# Designing a minibinder against mitochondrial succinate dehydrogenase assembly factor 2 from Dracunculus medinensis

Target sequence: MTFVFLQLFLTVEQFSILNYRNETVETLRSRLIYQSKKRGILENDILIGGFAEINSLKNLNYSQLIEYDKIINGEHNEWDLYYYLSGRKELPADLKNSEVFKIIIDFVNEKKRRSFDKKKKIFV

Starting binder: QDPLDMSTEELMDRFLHPSREQRERLEKLIPRMVAAVREIHRLSPQIMNAMSDEEYQRLFKEFRAAFEEAERISRQIDRVLQ

In silico complex, binder last:
């Protein structure tokens, strides 16, 4: 009978706040910047590392950093992440529903657009 | 029905089934536990929106205190029901 009654009122996420890796927001941000820049393939060093480099993940709050951690250090292998980010493979449900992943894709797409626009300025 | 929307009497009748003597003691404990739980629910989204260690640490201290209070009262409830 311990605290089963108390558990009726609480969410798994609230228990997780007490136990998530014992990291502060700034420690979590620093770890994720490092891990973003040190991927298993060069393509993701550029895409994921580049995303982390732009603003040092300072625009992500604690919840978004936790979601970012699950994305880059979770179940998706490096080539799948690259195919998702480059638009070569349909997004699975977890990434399709992720606001954080959408932010990363928007960054990647903007980088492509700027690269294309530079090429168009070759003549004139 | 969300347990936070239930009265103390409803919570006892649905989940605890106390004797008359136990009910009188639980009527003093359950509202205090629910109040601590409401504080946990108020603080959770603020912690999740924290941008800095200063903001996080301040909110987490309050969150942990509310969690510890809820657990402390939960143990008192368990002792009443033994």
């Amino acid at each position: 009978m311990t605290f089963v009654f108390l558990q009726l009122f609480l969410t798994v996420e609230q228990f997780s706040i007490l136990n998530y890796r014992n990291e502060t927001v700034e420690t979590l941000r620093s770890r994720l910047i490092y891990q973003s820049k040190k991927r298993g393939i060069l393509e993701n060093d550029i895409l994921i590392g580049g995303f982390a480099e732009i603003n040092s993940l300072k625009n992500l709050n604690y919840s978004q950093l936790i979601e970012y951690d699950k994305i880059i250090n979770g179940e998706h292998n490096e080539w799948d992440l690259y195919y998702y980010l480059s638009g070569r493979k349909e997004l699975p449900a977890d990434l399709k529903n992720s606001e954080v992943f959408k932010i990363i894709i928007d960054f990647v797409n903007e980088k492509k657009r700027r690269s294309f626009d530079k090429k168009k300025k070759i003549f004139v | 029905q969300d347990p936070l929307d239930m009265s103390t009497e409803e919570l006892m009748d649905r989940f605890l089934h106390p004797s008359r003597e136990q009910r009188e003691r639980l009527e003093k404990l359950i509202p205090r536990m629910v109040a601590a739980v409401r504080e946990i629910h108020r603080l959770s989204p603020q912690i999740m929106n924290a941008m800095s260690d200063e903001e996080y640490q301040r909110l987490f201290k309050e969150f942990r205190a509310a969690f510890e209070e809820a657990e402390r009262i939960s143990r008192q409830i368990d002792r009443v029901l033994q």

All structures and binding changes described here are computed predictions, not experimental observations.

## Trial 1: S52E and Y56F

With S52E and Y56F, predicted binding improves greatly over the starting design. Phe56, in binder helix 3, keeps the tyrosine's packing on target Val25 and Tyr62 and adds Thr24, which neighboring binder Gln57 now also contacts. Dropping the hydroxyl may suit this partly nonpolar patch. Loop residue Glu52 replaces a marginal contact with a like charge near target Glu26, hardly an obvious benefit. Neither substitution is tested alone, and the pair becomes the baseline.

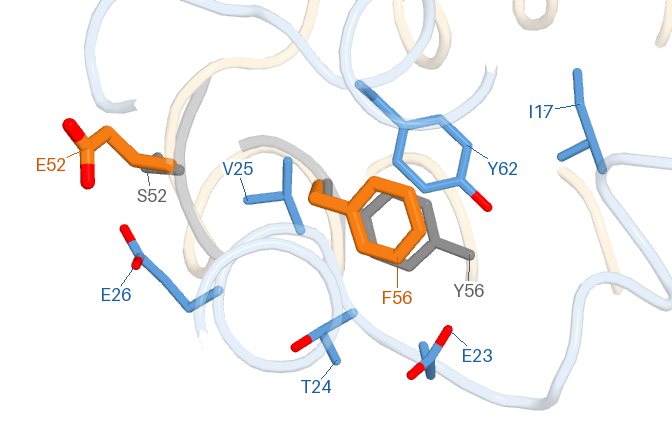
Y56F and S52E near target Thr24, Val25, Glu26 and Tyr62, with old side chains gray, new ones orange and target residues blue. Each close-up shows one of several predicted models, with close polar atoms joined by dashes; the text goes by what most predictions agree on, which may be fewer bonds.

## Trial 2: V34S, H41M, F60Y and S74N

This variant is expected to keep roughly the baseline's affinity. In helix 2, Ser34 only grazes target Phe9, while Met41 trades histidine's hydrogen bonds for packing on target Leu10 and Gln14. In helix 3, Tyr60 loses target Leu18, and Asn74 shifts a hydrogen bond from the backbone of target Thr2 to that of Leu6. Gains and losses may cancel, and the baseline stays.

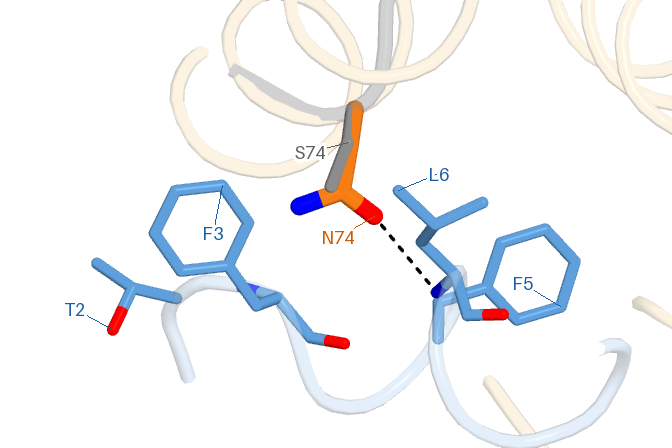
S74N beside target Thr2, Phe3, Phe5 and Leu6.

## Trial 3: P3W, M48K, F63N and S74Y

Modelled binding with P3W, M48K, F63N and S74Y worsens sharply, and the set is discarded. No reliable complex emerges, so only the old contacts offer clues. Binder Met48 and Phe63 both cover target Ile17, which charged or polar replacements may do poorly. Binder Pro3 and Ser74 lie against target Leu8/Phe9 and Thr2/Leu6 respectively, where large rings might not fit.

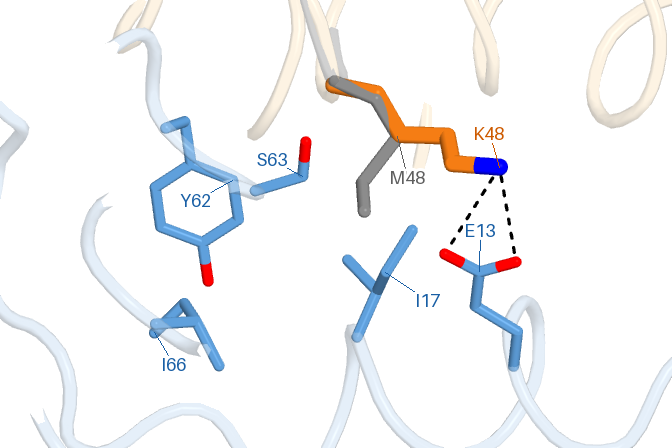
M48K with target Glu13, Ile17, Tyr62 and Ser63.

## Trial 4: Q57E, F60Q, F63L and S74L

With these helix 3 substitutions, predicted binding deteriorates versus the baseline. Glu57 nearly lets go of target Thr24. Gln60 swaps packing on target Ile17 and Leu18 for a hydrogen bond to the Leu18 backbone, and Leu63 no longer reaches target Gln14. Leu74 packs on target Thr2 but loses serine's hydrogen bond to it. Thinner coverage of the Ile17/Leu18 patch is one possible cause. None is kept.

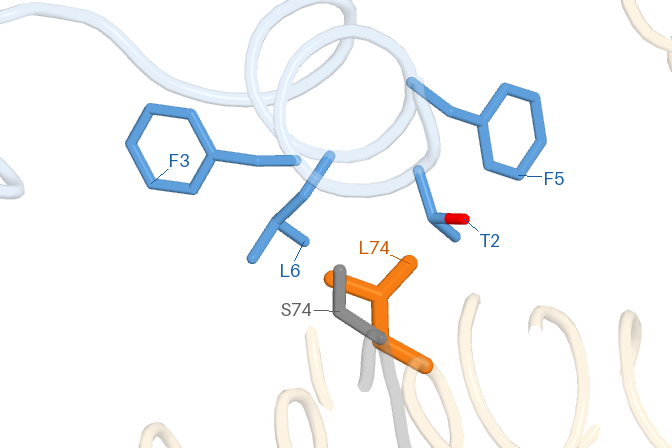
S74L alongside target Thr2, Phe3, Phe5 and Leu6.

## Trial 5: S74T

The S74T variant should, by the prediction, bind about as well as the baseline. Threonine packs on target Thr2 but gives up the hydrogen bond to its backbone and the contact with Leu6. That bond therefore seems dispensable when the side chain stays small. Ser74 remains.

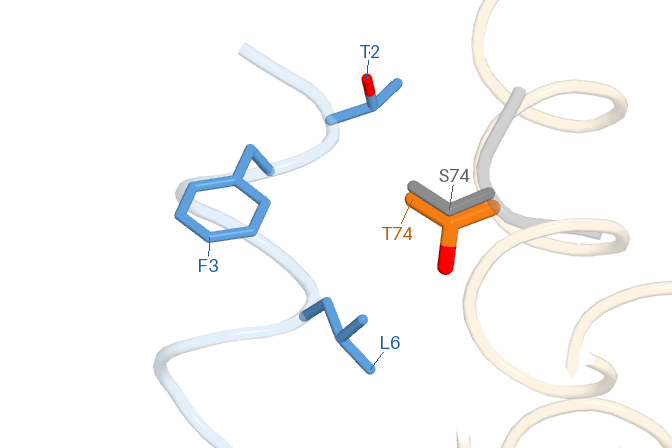
S74T next to target Thr2, Phe3 and Leu6.

## Trial 6: R75N

Computed binding with R75N holds. Arg75, in helix 3, rests against target Thr2, whereas the shorter asparagine makes no lasting contact. This peripheral interaction apparently contributes little, and the baseline is unchanged.

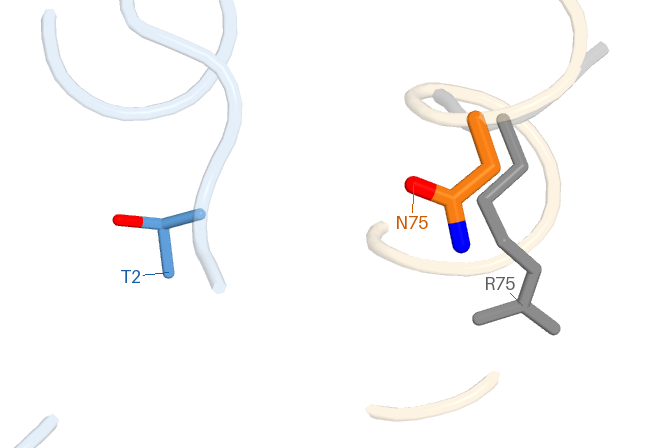
R75N near target Thr2.

## Trial 7: V34T, V37E, I47L and I77V

With V34T, V37E, I47L and I77V, predicted binding falls far below the baseline, and the set is dropped. There is no dependable model of the complex. In the baseline, binder Val34 and Val37 pack on target Phe9, Ile47 on target Ile17 and Tyr62, and Ile77 on target Phe5. Burying Glu37's charge against an aromatic ring is a plausible problem, though it is not isolated.

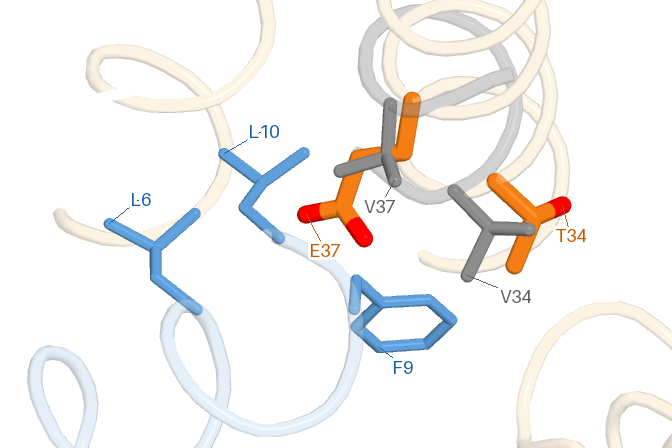
V37E and V34T with target Leu6, Phe9 and Leu10.

## Trial 8: M33V, M48F, A50T and F56M

This variant is expected to lose affinity for the target. In helix 2, Met33 spans target Phe5, Leu6 and Phe9, while the shorter valine only brushes the first two. Phe48 trades side-chain packing on target Tyr62 for a backbone hydrogen bond, and Thr50 and Met56 keep their predecessors' partners. Lost reach at position 33 is the most visible suspect. The baseline stands.

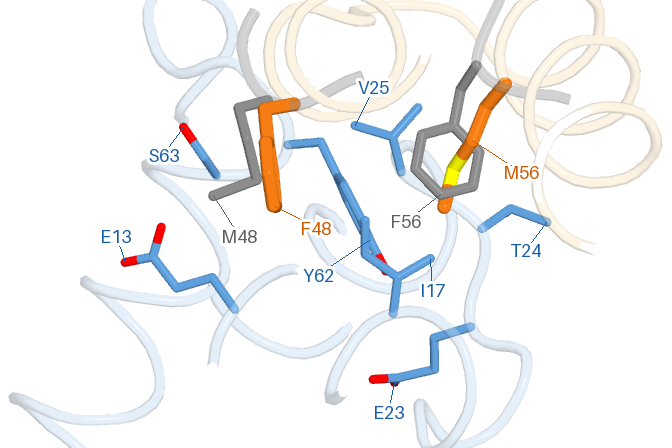
M48F and F56M among target Ile17, Thr24, Val25, Tyr62 and Ser63.

## Trial 9: F15Y and R75E

Predicted binding with F15Y and R75E is about level. Tyr15, in helix 1, packs on target Phe5 and Leu8 just as phenylalanine does, so the hydroxyl seems tolerated. Glu75 leaves target Thr2 and only skims Phe3, again suggesting that position 75 matters little. Neither is carried forward.

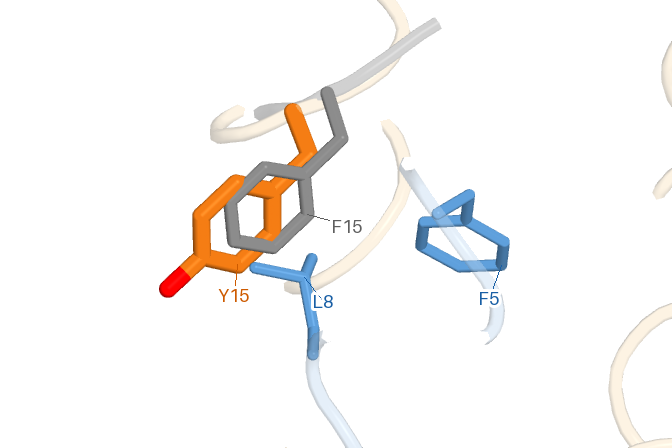
F15Y against target Phe5 and Leu8.

## Trial 10: F15M, M48L, F60M and D78E

With F15M, M48L, F60M and D78E, modelled binding improves over the baseline. Met15 retains target Phe5 and Leu8. Leu48, at the end of helix 2, still packs on target Glu13, Ile17 and Ser63, and its backbone now hydrogen-bonds to Tyr62 as well as Ser63. Met60 keeps target Ile17 but loses Leu18, and Glu78 moves from target Thr2 to Phe3. The contacts do not single out a cause, and all four enter the baseline.

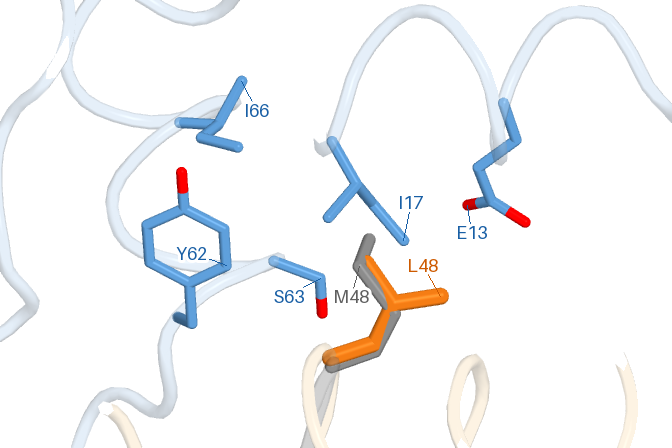
M48L beside target Glu13, Ile17, Tyr62 and Ser63.

## Trial 11: L16A and N49Q

The L16A and N49Q variant is predicted to lose affinity. Alanine is too short to keep Leu16's hold on target Phe5, and the longer Gln49 loses asparagine's hydrogen bond to target Asn61. Binder Met33 and Ser74 also slip off target Leu6. Looser packing around this hydrophobic helix could explain the drop, and the pair is rejected.

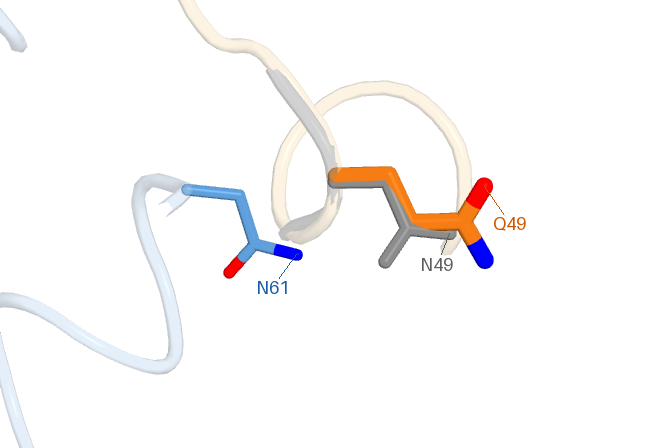
N49Q near target Asn61.

## Trial 12: R64M

Computed binding with R64M improves. Arg64, in helix 3, makes only glancing contact with target Leu18 and Asn22. Methionine packs on Leu18 and Arg21, and binder Met60 now reaches Arg21 too. A flexible, uncharged side chain probably suits the leucine and avoids placing a positive charge near the target arginine. The gain comes despite the loss of binder Asn49's hydrogen bond to target Asn61. Met64 joins the baseline.

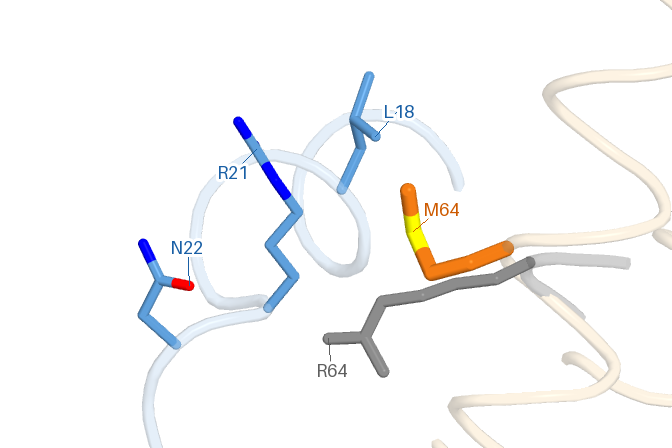
R64M with target Leu18, Arg21 and Asn22.

## Trial 13: S74L

With S74L alone, predicted binding deteriorates versus the baseline. Leucine packs on target Thr2, Phe5 and Leu6, but the hydrogen bond from position 74 to Thr2 disappears. Elsewhere, binder Pro3, Leu11 and Ala70 lose target Leu8, Phe9 and Leu6, respectively. The added nonpolar bulk may nudge the target helix out of its seat, which would fit the tolerance of threonine and asparagine here. Ser74 stays.

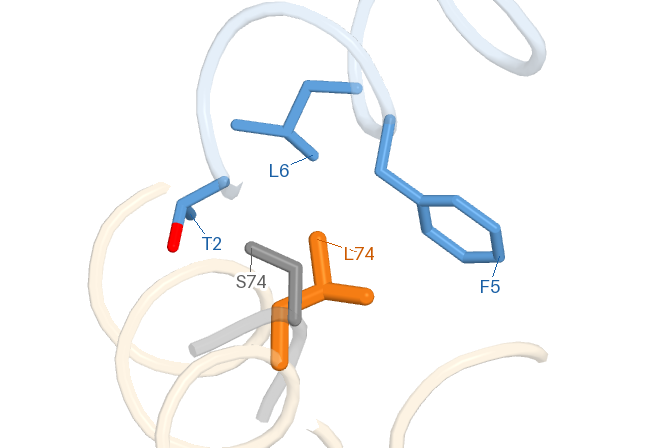
S74L next to target Thr2, Phe5 and Leu6.

## Trial 14: D53K, F63D, F67I and E78Q

This variant is expected to lose a great deal of affinity. Loop residue Asp53 hydrogen-bonds to target Thr24 and the backbone of Val25 and Glu26. Lysine looks like a better charge match for Glu26, yet it only packs there and forfeits that network. Asp63 scarcely reaches target Ile17, Ile67 loses target Leu10 and Phe15, and Gln78 shifts from target Thr2 to Phe3. Both the polar anchor and the aromatic packing suffer, so the cause is unresolved. Nothing is kept.

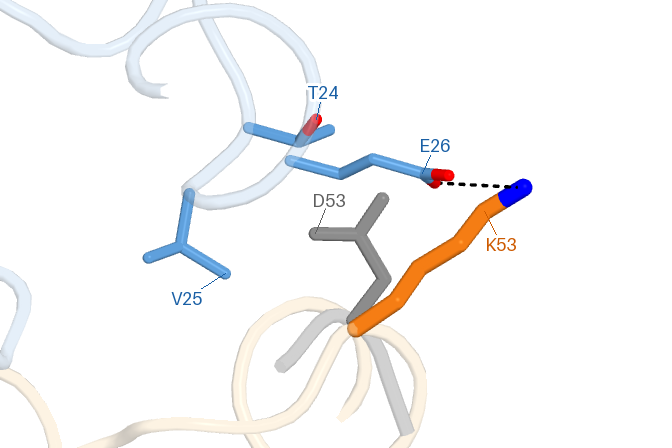
D53K beside target Thr24, Val25 and Glu26.

## Trial 15: I40L and L48D

Modelled binding with I40L and L48D holds about steady. Leu40, in helix 2, exchanges packing on target Leu10 and Gln14 for a backbone hydrogen bond to Gln14. Asp48 loses target Glu13 and Ile17 but makes backbone hydrogen bonds with Tyr62 and Ser63. Position 48 may therefore depend more on its main chain than on its side chain. The baseline is retained.

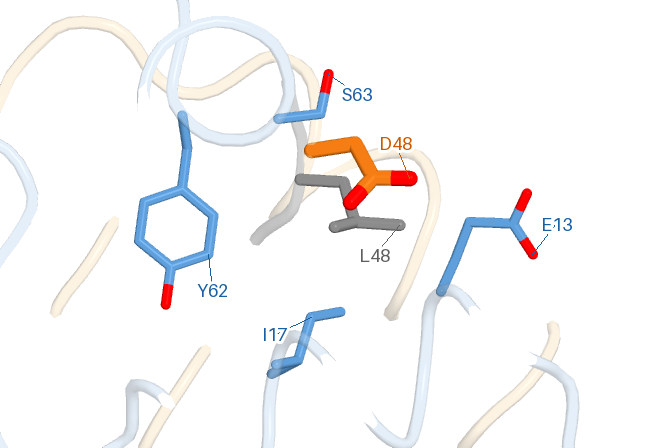
L48D with target Glu13, Ile17, Tyr62 and Ser63.

## Trial 16: M15F, H41Q, L48M and D53S

With M15F, H41Q, L48M and D53S, predicted binding deteriorates severely, and the set is discarded. No trustworthy complex is obtained. Phe15 and Met48 restore residues that worked in earlier baselines, so suspicion falls on the other two. Binder His41 hydrogen-bonds to target Gln14 and the Phe9 backbone, but its replacement is tolerated in trial 2. That makes the loss of Asp53's network a likely, though unproven, contributor.

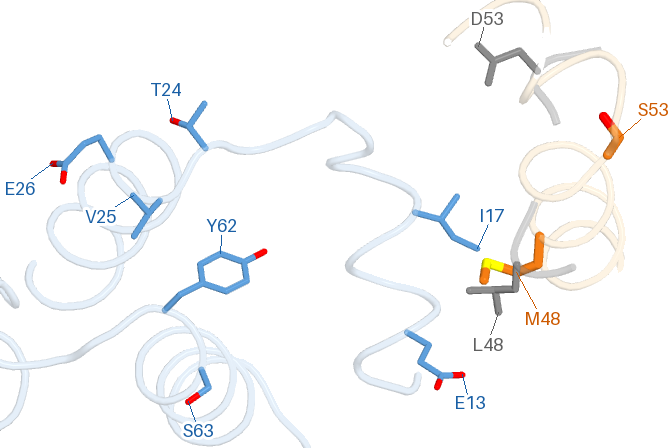
L48M and D53S with target Ile17, Thr24, Val25, Glu26 and Ser63.

## The final design

The best design comes from trial 12 and carries F15M, M48L, S52E, Y56F, F60M, R64M and D78E. It has a confidently modelled interface and is predicted to bind far better than the start.

Final binder: QDPLDMSTEELMDRMLHPSREQRERLEKLIPRMVAAVREIHRLSPQILNAMEDEEFQRLMKEFMAAFEEAERISRQIERVLQ

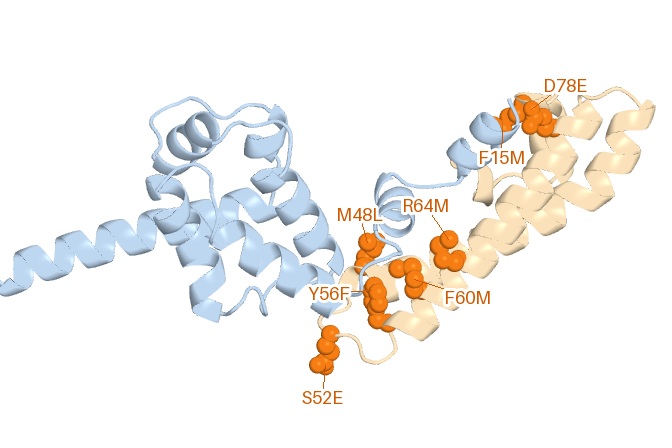
The final complex, with the target pale blue, the binder pale orange and side chains that differ from the start as orange spheres.

## What this target wants

The predictions favor broad hydrophobic coverage of the target's first helices. Binder Met15, Leu16, Met33 and Val37 cover target Phe5, Leu6, Leu8 and Phe9, while Ile47, Met60, Phe63 and Phe67 cover the stretch from target Leu10 to Leu18. Phenylalanine looks safest at 63 and 67, though replacements are only tested in groups. The clearest single gain is methionine in place of arginine at 64, facing target Leu18 and Arg21.

Around target Thr24 to Glu26, the models favor Phe56 for packing and Asp53 for hydrogen bonding, despite its like charge. Binder residues 48 and 50 pair through their backbones with target Ser63 and Tyr62. Positions 48 and 75 appear fairly permissive.

The predictions argue against leucine or similar nonpolar bulk at 74. More tentatively, they disfavor shortening the side chains at 16 and 33, putting polar or charged groups at 37 and 63, and replacing Asp53.